Engineer: The target is the addiction module antidote protein from Cupriavidus, and the sequence here may be only one domain of it.
Target sequence: MKISELKEFDAAEVLTDDESILHYLKLAFEEGNPREIQGALGAVVRARGLTALARDPDIEREALYIALSRDGNPDFATIMKVIGALGIKLVPAVA
Starting binder, a 64-residue minibinder: MSREQMRIIARVRRVSRERDLEEIEEIIEETEELRERSTDPDDRQFYLALISHFYYLRRIAESQ

Predicted complex (target, then binder):
């Protein structure tokens, strides 16, 4: 029996382009659930890998993985660093 | 992993390759319904990522 055929599907595997990533984050923010937003940012960081985040020398990949993990509790400054490193700008809108 | 999740994952490769607009619309609706019924945050995140990917595929198919 081959166990390797039971591979889990990671959300990061379908986030292959910037348009999908931006749309994914937009949907997560529209829901407004903080845990889901944190999880979405974690998946995007995993999907983009180190190359996308290497443009910001103040960002440590391992620290981001830990902060955005299931057990992480990132502060707002960390969240904004991730968003900025992804080239995304948050703009408030009336619901 | 639920039987419904496995069914959707099995379809992802075919939908990505064939880009049939009707099938893309169907899988979006099915995935949205699964997400609304789910209470597990990890499952909800998984479905949301799939929905975003399918919207991207829809835009590509519509631009052909």
């Amino acid at each position: 029996m081959k166990i390797s055929e039971l591979k889990e599907f990671d959300a990061a595997e379908v986030l292959t382009d910037d348009e999908s990533i931006l749309h994914y984050l937009k949907l997560a923010f529209e829901e407004g659930n903080p845990r889901e937003i944190q999880g979405a940012l974690g998946a995007v960081v995993r999907a983009r890998g180190l190359t996308a985040l290497a443009r910001d020398p103040d960002i440590e990949r391992e620290a981001l993985y830990i902060a955005l993990s299931r057990d992480g509790n990132p502060d707002f400054a960390t969240i904004m660093k991730v968003i900025g490193a992804l080239g995304i700008k948050l703009v408030p809108a009336v619901a | 992993m639920s039987r419904e999740q496995m069914r959707i994952i099995a379809r992802v490769r075919r939908v990505s390759r064939e880009r049939d607009l009707e099938e893309i619309e169907e899988i979006i609706e099915e995935t949205e319904e699964l997400r609304e019924r789910s209470t597990d945050p990890d499952d909800r995140q998984f479905y949301l990522a799939l929905i975003s990917h399918f919207y991207y595929l829809r835009r590509i198919a519509e631009s052909q």
Every structure and every verdict on binding here is computed from predicted models; nothing has been measured. Round one is Arg35His + Ser52Arg + His53Trp. Position 35 is on the binder's helix 2, the other two on helix 3. What happens?

Analyst: The trio ranks worse, so the starting design stays the current lead. Neither version has a pose firm enough to read contacts from, so the contacts can't explain the result. The swaps take most of the positive charge from 35, add charge at 52 and put a bulky ring at 53, and nothing here separates their effects.

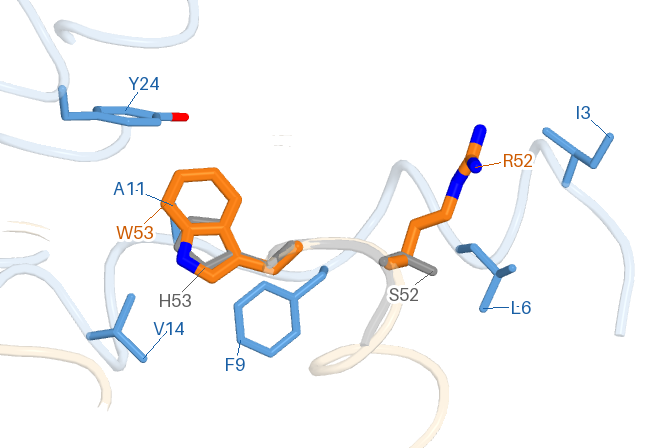
His53Trp and Ser52Arg near target residues Phe9, Val14 and Tyr24, with old side chains gray, new ones orange and the target's residues blue; the old binder is laid onto the new pose. In every panel, a dashed line is a polar contact in that particular model; some don't hold up in repeat predictions, and the text doesn't count them.

Engineer: Next, position 35 alone: Arg35Lys, one positive side chain for another.

Analyst: No real change is predicted, and the swap is not carried forward. The pose is still too uncertain to show what residue 35 touches. Perhaps the outcome is level because the charge is kept.

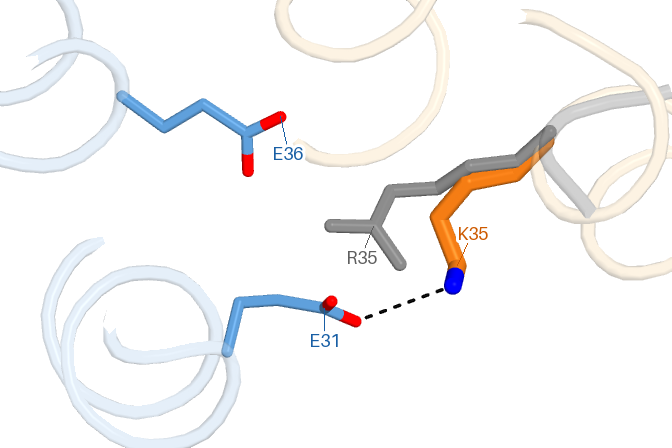
Arg35Lys beside target residues Glu31 and Glu36.

Engineer: Leu48Glu, then. It sits mid-helix 3 and trades a greasy side chain for an acidic one.

Analyst: This one is predicted to bind worse, and leucine stays. No contacts can be read with confidence, but a charge replacing a greasy side chain would be costly if position 48 faces a nonpolar surface.

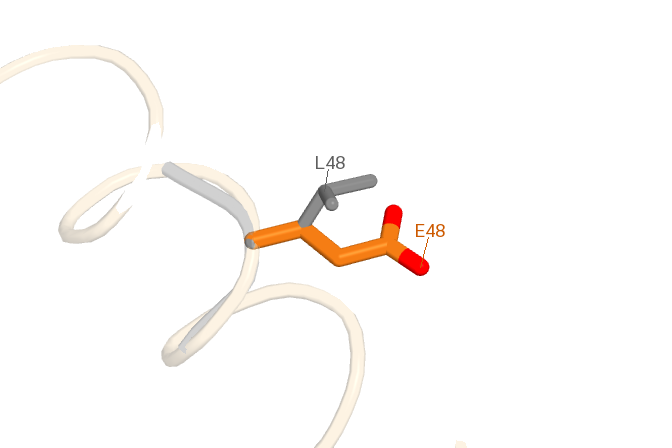
Leu48Glu, with the old binder laid onto the new pose and no target residue close enough to be drawn.

Engineer: Further along helix 3 is Tyr55Trp, one aromatic for a larger one.

Analyst: It ranks better and becomes the current lead. The model now gives a readable pose, with Trp55 packed against the target's Glu19 and His23. Tryptophan's broader ring may simply offer more surface to pack with, though there is no trustworthy earlier pose to compare.

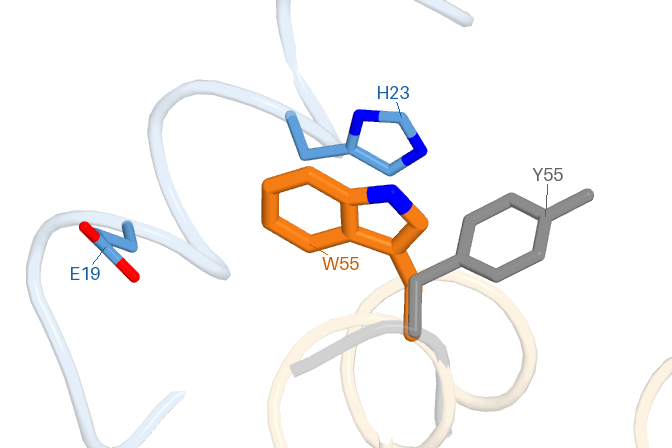
Tyr55Trp with target residues Glu19 and His23.

Engineer: With Trp55 in place, the next round has three swaps on helix 3: Pro41Asn + Ala49Ser + Tyr56Arg.

Analyst: Together they are computed to be unfavorable, and all three are dropped. In the lead, Pro41 packs against the target's Arg70, Ala49 against Ala11, Leu15 and Tyr24, and Tyr56 against Asp17, Glu19 and Ser20, with a hydrogen bond to Asp17. Afterwards Asn41 only grazes Asn33 and Arg35, Ser49 keeps just Ala11, and Arg56 has slight contact with Thr16, Asp17 and Ser20. New packing by the binder's Tyr47, Leu50 and Ile51 doesn't rescue the ranking. The blame can't be divided among the three.

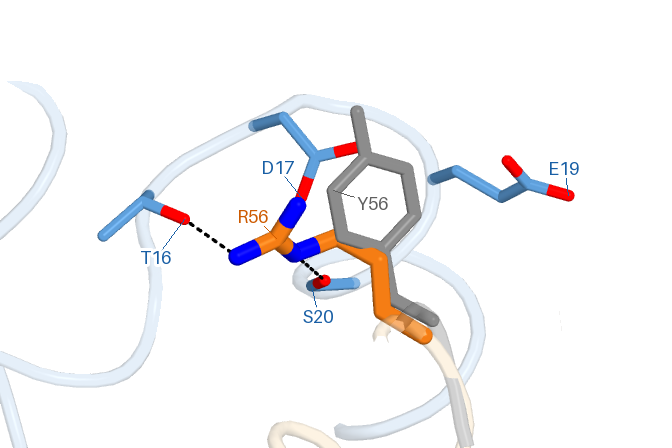
Tyr56Arg with target residues Asp17, Glu19 and Ser20.

Engineer: Arg44Asn, near the start of helix 3, replaces a long charged side chain with a short neutral one.

Analyst: It is expected to reduce affinity, so Arg44 stays. The arginine forms salt bridges with the target's Glu31 and Glu36. Asparagine keeps a hydrogen bond and some packing at Glu36, but it has no charge to pair with either acid. The binder's Arg35 also loses its salt bridge with Glu36.

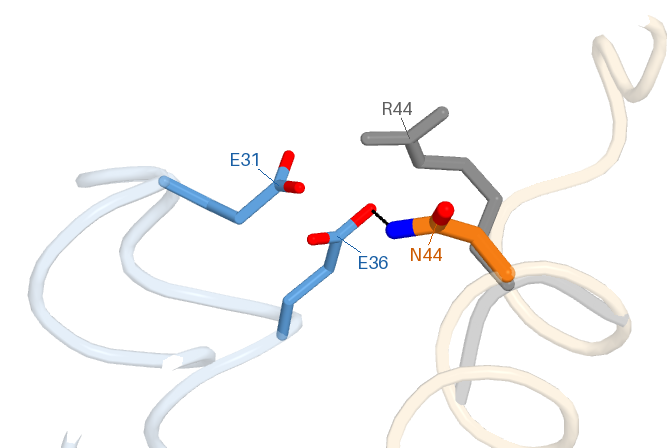
Arg44Asn with target residues Glu31 and Glu36.

Engineer: Position 56 again, by itself: Tyr56His, a smaller ring.

Analyst: Worse again, by prediction, and the current lead is unchanged. Tyr56 packs on the target's Asp17, Glu19 and Ser20 and hydrogen-bonds to Asp17; with histidine, no reliable pose remains. The smaller ring may not fill the tyrosine's place.

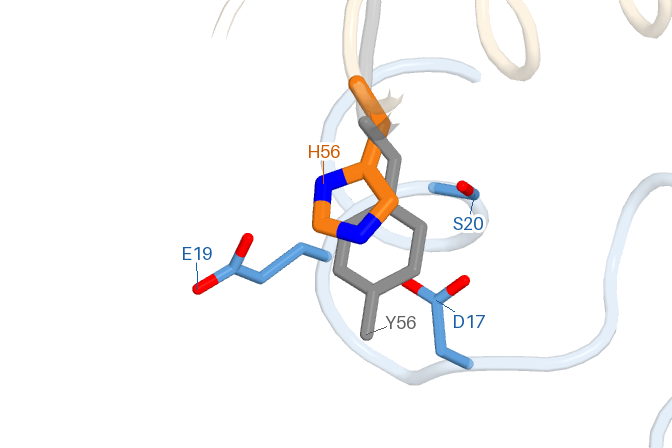
Tyr56His with target residues Asp17, Glu19 and Ser20.

Engineer: Now Trp55Leu, which keeps position 55 greasy but removes the aromatic ring.

Analyst: That ranks far worse, and Trp55 is kept. Its packing on the target's Glu19 and His23 gives way to a model with no dependable contacts. Greasiness alone seems not to be enough here; the large ring probably matters.

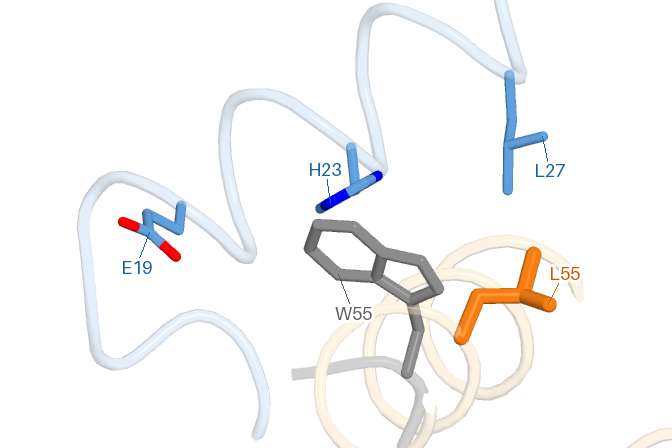
Trp55Leu with target residues Glu19, His23 and Leu27.

Engineer: Asp42Glu, at the start of helix 3, has the same charge on a longer side chain.

Analyst: The two rank about level, so Asp42 stays in the lead. Either acid packs on the target's Arg70 and forms a salt bridge with it, which fits the flat result. Small contacts shift elsewhere: Gln45's backbone gains a hydrogen bond to Tyr24, while Pro41 loses Arg70 and Ala49 loses Ala11.

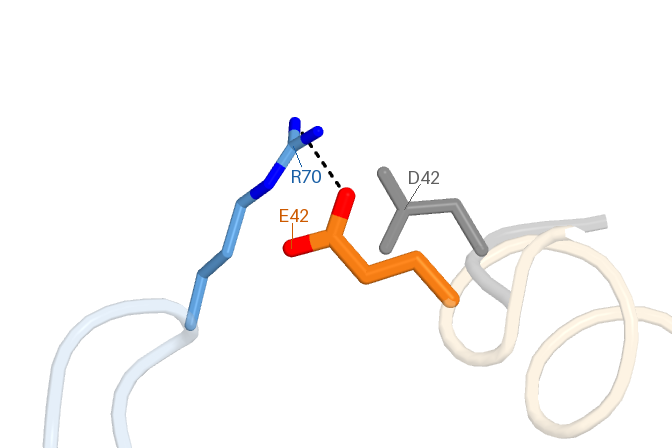
Asp42Glu with target residue Arg70.

Engineer: Phe46Val, also on helix 3, shrinks a large aromatic to a small greasy side chain.

Analyst: This swap is predicted to bind better, and it joins Trp55 in the current lead. Both side chains pack on the target's Phe9. With valine, the binder's Leu50 reaches Phe9 too, perhaps because the smaller side chain leaves room. Gln45 changes partners, its side chain giving up the backbone of Gly39 while its own backbone bonds to Tyr24, and Pro41 moves from Arg70 to Arg35.

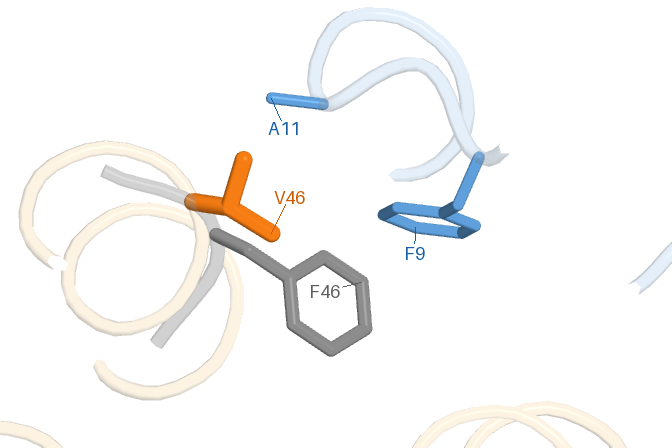
Phe46Val with target residues Phe9 and Ala11.

Engineer: His53Val is next, a polar ring for a greasy side chain on helix 3.

Analyst: A large drop is predicted, so His53 stays. Its side chain hydrogen-bonds to the backbone of the target's Val14 and packs there as well. Valine keeps the packing but can't make the hydrogen bond, a likely part of the loss. Packing by the binder's Met6, Pro41 and Asp42 on the target also disappears.

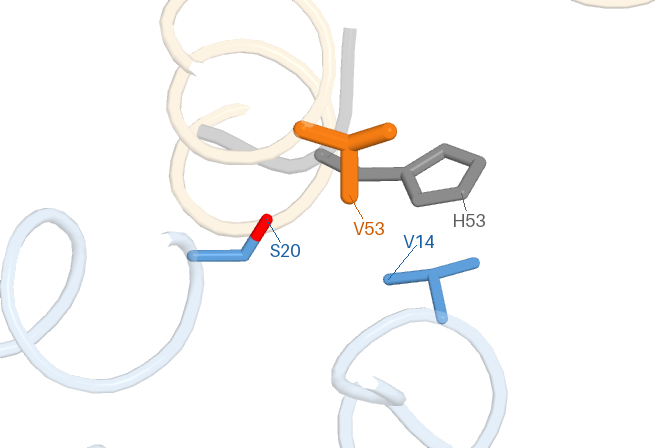
His53Val with target residues Val14 and Ser20.

Engineer: Over to helix 1 for Val12Ala, a modest trim.

Analyst: Modest in size, but it ranks far worse and is not kept. Val12 only grazes the target's Val14, and Ala12 has no steady contact at all. Gln45 also trades its backbone hydrogen bond to Tyr24 for a side-chain one to the backbone of Gly39. These changes look too small to account for so large a fall, and the contacts offer no better reason.

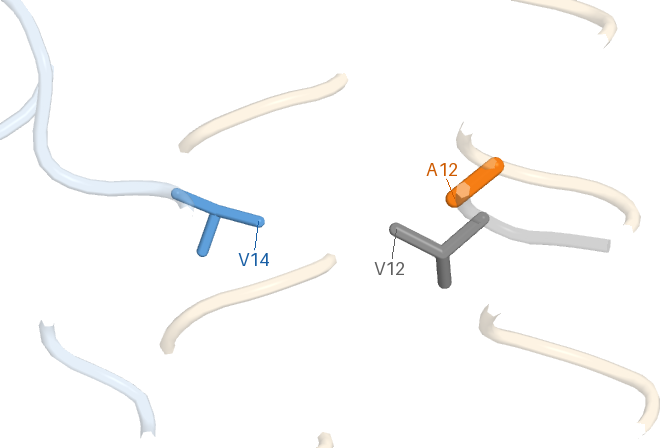
Val12Ala with target residue Val14.

Engineer: Another set of three: Ala10Ile on helix 1, with Leu48Val + Ala49Gln on helix 3.

Analyst: As a group they are computed to be strongly unfavorable, and none is carried forward. In the lead, Ala10 lightly touches the target's Leu6, Leu48 packs on Tyr24, Leu27 and Ala28, and Ala49 packs on Tyr24. The new model has no pose reliable enough to show what replaces them. Valine is shorter than leucine and glutamine is bulkier and more polar than alanine, but the round can't say which swap does the harm.

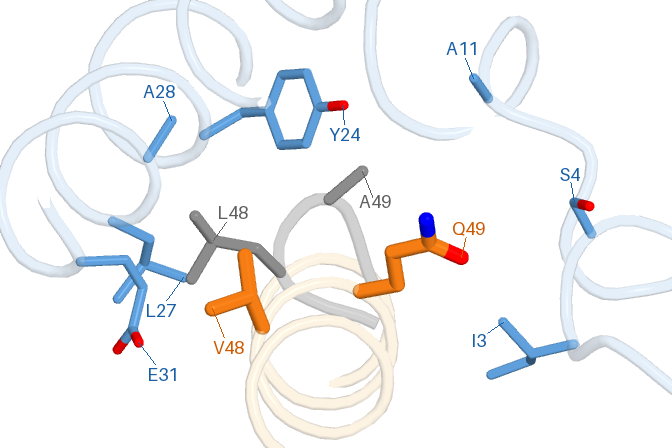
Leu48Val and Ala49Gln with target residues Ala11, Tyr24, Leu27 and Ala28.

Engineer: Position 10 alone, then: Ala10Val.

Analyst: It comes out about even, and Ala10 stays. The faint touch on the target's Leu6 goes, and so does Met6's packing there. Meanwhile Asp40 gains a salt bridge with the target's Lys2, and Asp42 one with Arg35. Position 10 seems to tolerate valine, perhaps because it adds little at the interface either way.

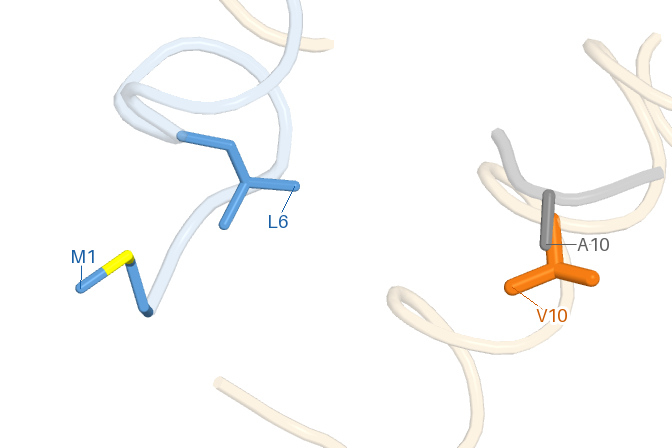
Ala10Val with target residues Met1 and Leu6.

Engineer: Trp55Tyr puts back the residue the starting design had at 55, now in the improved background.

Analyst: Tyrosine is expected to reduce affinity sharply here, so Trp55 holds. Tyr55 still packs on the target's His23 but loses Glu19, although the binder's Arg59 picks up packing there. Being aromatic is apparently not enough; tryptophan's extra size seems to count.

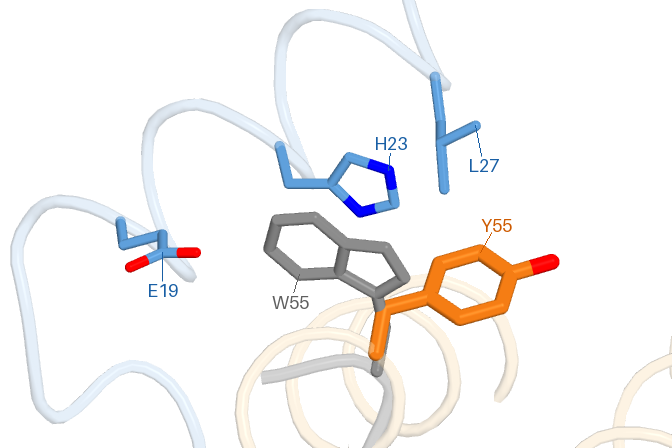
Trp55Tyr with target residues Glu19, His23 and Leu27.

Engineer: Three on helix 3 now: Asp42Glu, seen before, + Leu50Phe + Arg59Val.

Analyst: The combination is expected to enhance affinity, and all three enter the current lead. Glu42 keeps both its packing and its salt bridge with the target's Arg70, and Phe50 packs on Phe9 and Val14 as Leu50 does. Arg59 gives up a salt bridge with Glu19, and Val59 makes no steady contact. Asp40 gains a salt bridge with Arg70, while Tyr56 loses its hydrogen bond to Asp17. A larger ring at 50 could help against greasy neighbors, but that is unproven, since the three arrive together.

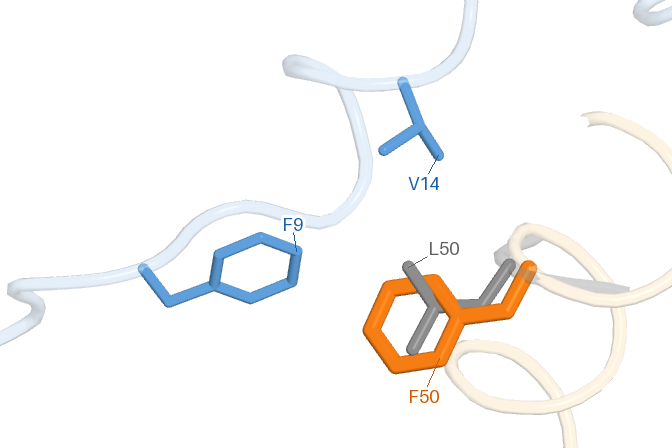
Leu50Phe with target residues Phe9 and Val14.

Engineer: Gln45Glu, on helix 3, is nearly the same shape but adds a negative charge.

Analyst: It ranks far worse, and Gln45 stays. Gln45 hydrogen-bonds to the target's Tyr24 through both backbone and side chain, and packs on Gly39. Glu45 loses both bonds, keeps Gly39, adds Ala11 and forms salt bridges with the target's Arg46 and Arg70. The whole pose shifts, perhaps drawn by those charges, and the salt bridges from Arg13 to Glu13 and from Asp40 to Arg70 are lost.

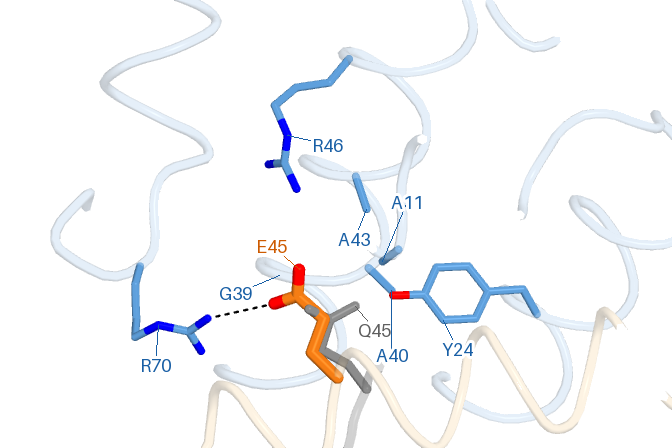
Gln45Glu with target residues Tyr24, Gly39, Arg46 and Arg70.

Engineer: Which design stands at the end?

Analyst: The one from the round before this, carrying Asp42Glu, Phe46Val, Leu50Phe, Tyr55Trp and Arg59Val. It ranks far better than the start, and its predicted interface is confident.
Final binder: MSREQMRIIARVRRVSRERDLEEIEEIIEETEELRERSTDPEDRQVYLAFISHFWYLRVIAESQ

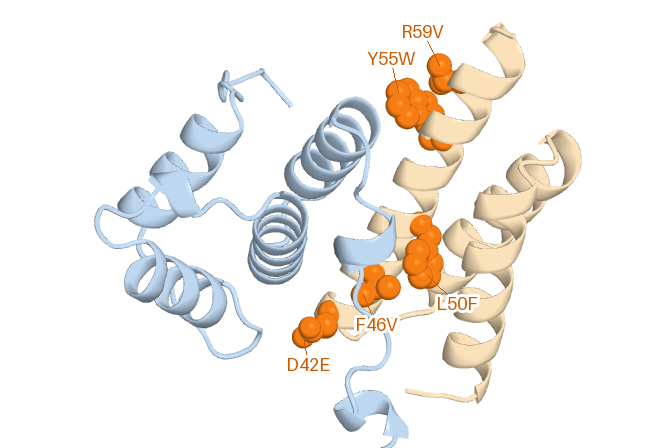
The whole final complex, with the target pale blue, the binder pale orange and the side chains that differ from the start shown as orange spheres.

Engineer: So what does this target want from a binder?

Analyst: The predictions favor a third helix that carries most of the interface. At 55 they favor tryptophan, which packs on the target's His23; leucine and tyrosine both fall far behind. At 56 they favor tyrosine, against Asp17, Glu19 and Ser20: histidine does worse alone, and arginine does worse in a group. Position 53 suits histidine, which can both bond to Val14's backbone and pack there.

Position 48 calls for a greasy side chain, ideally leucine, against Tyr24, Leu27 and Ala28. Glutamate does worse there, and valine was tried only in a losing group. Alanine at 49 is the safe choice on similar evidence. Near Phe9, valine at 46 is favored over phenylalanine, while phenylalanine at 50 has only group support.

Charge should match its surroundings. Arginine at 44 suits Glu31 and Glu36, as does a positive side chain at 35, where lysine does about as well. An acid at 42 suits Arg70, whether aspartate or glutamate. At 45, neutral glutamine is favored for its bonds to Tyr24, and a negative charge is best avoided even with arginines nearby. On helix 1, keep Val12, though the contacts don't show why.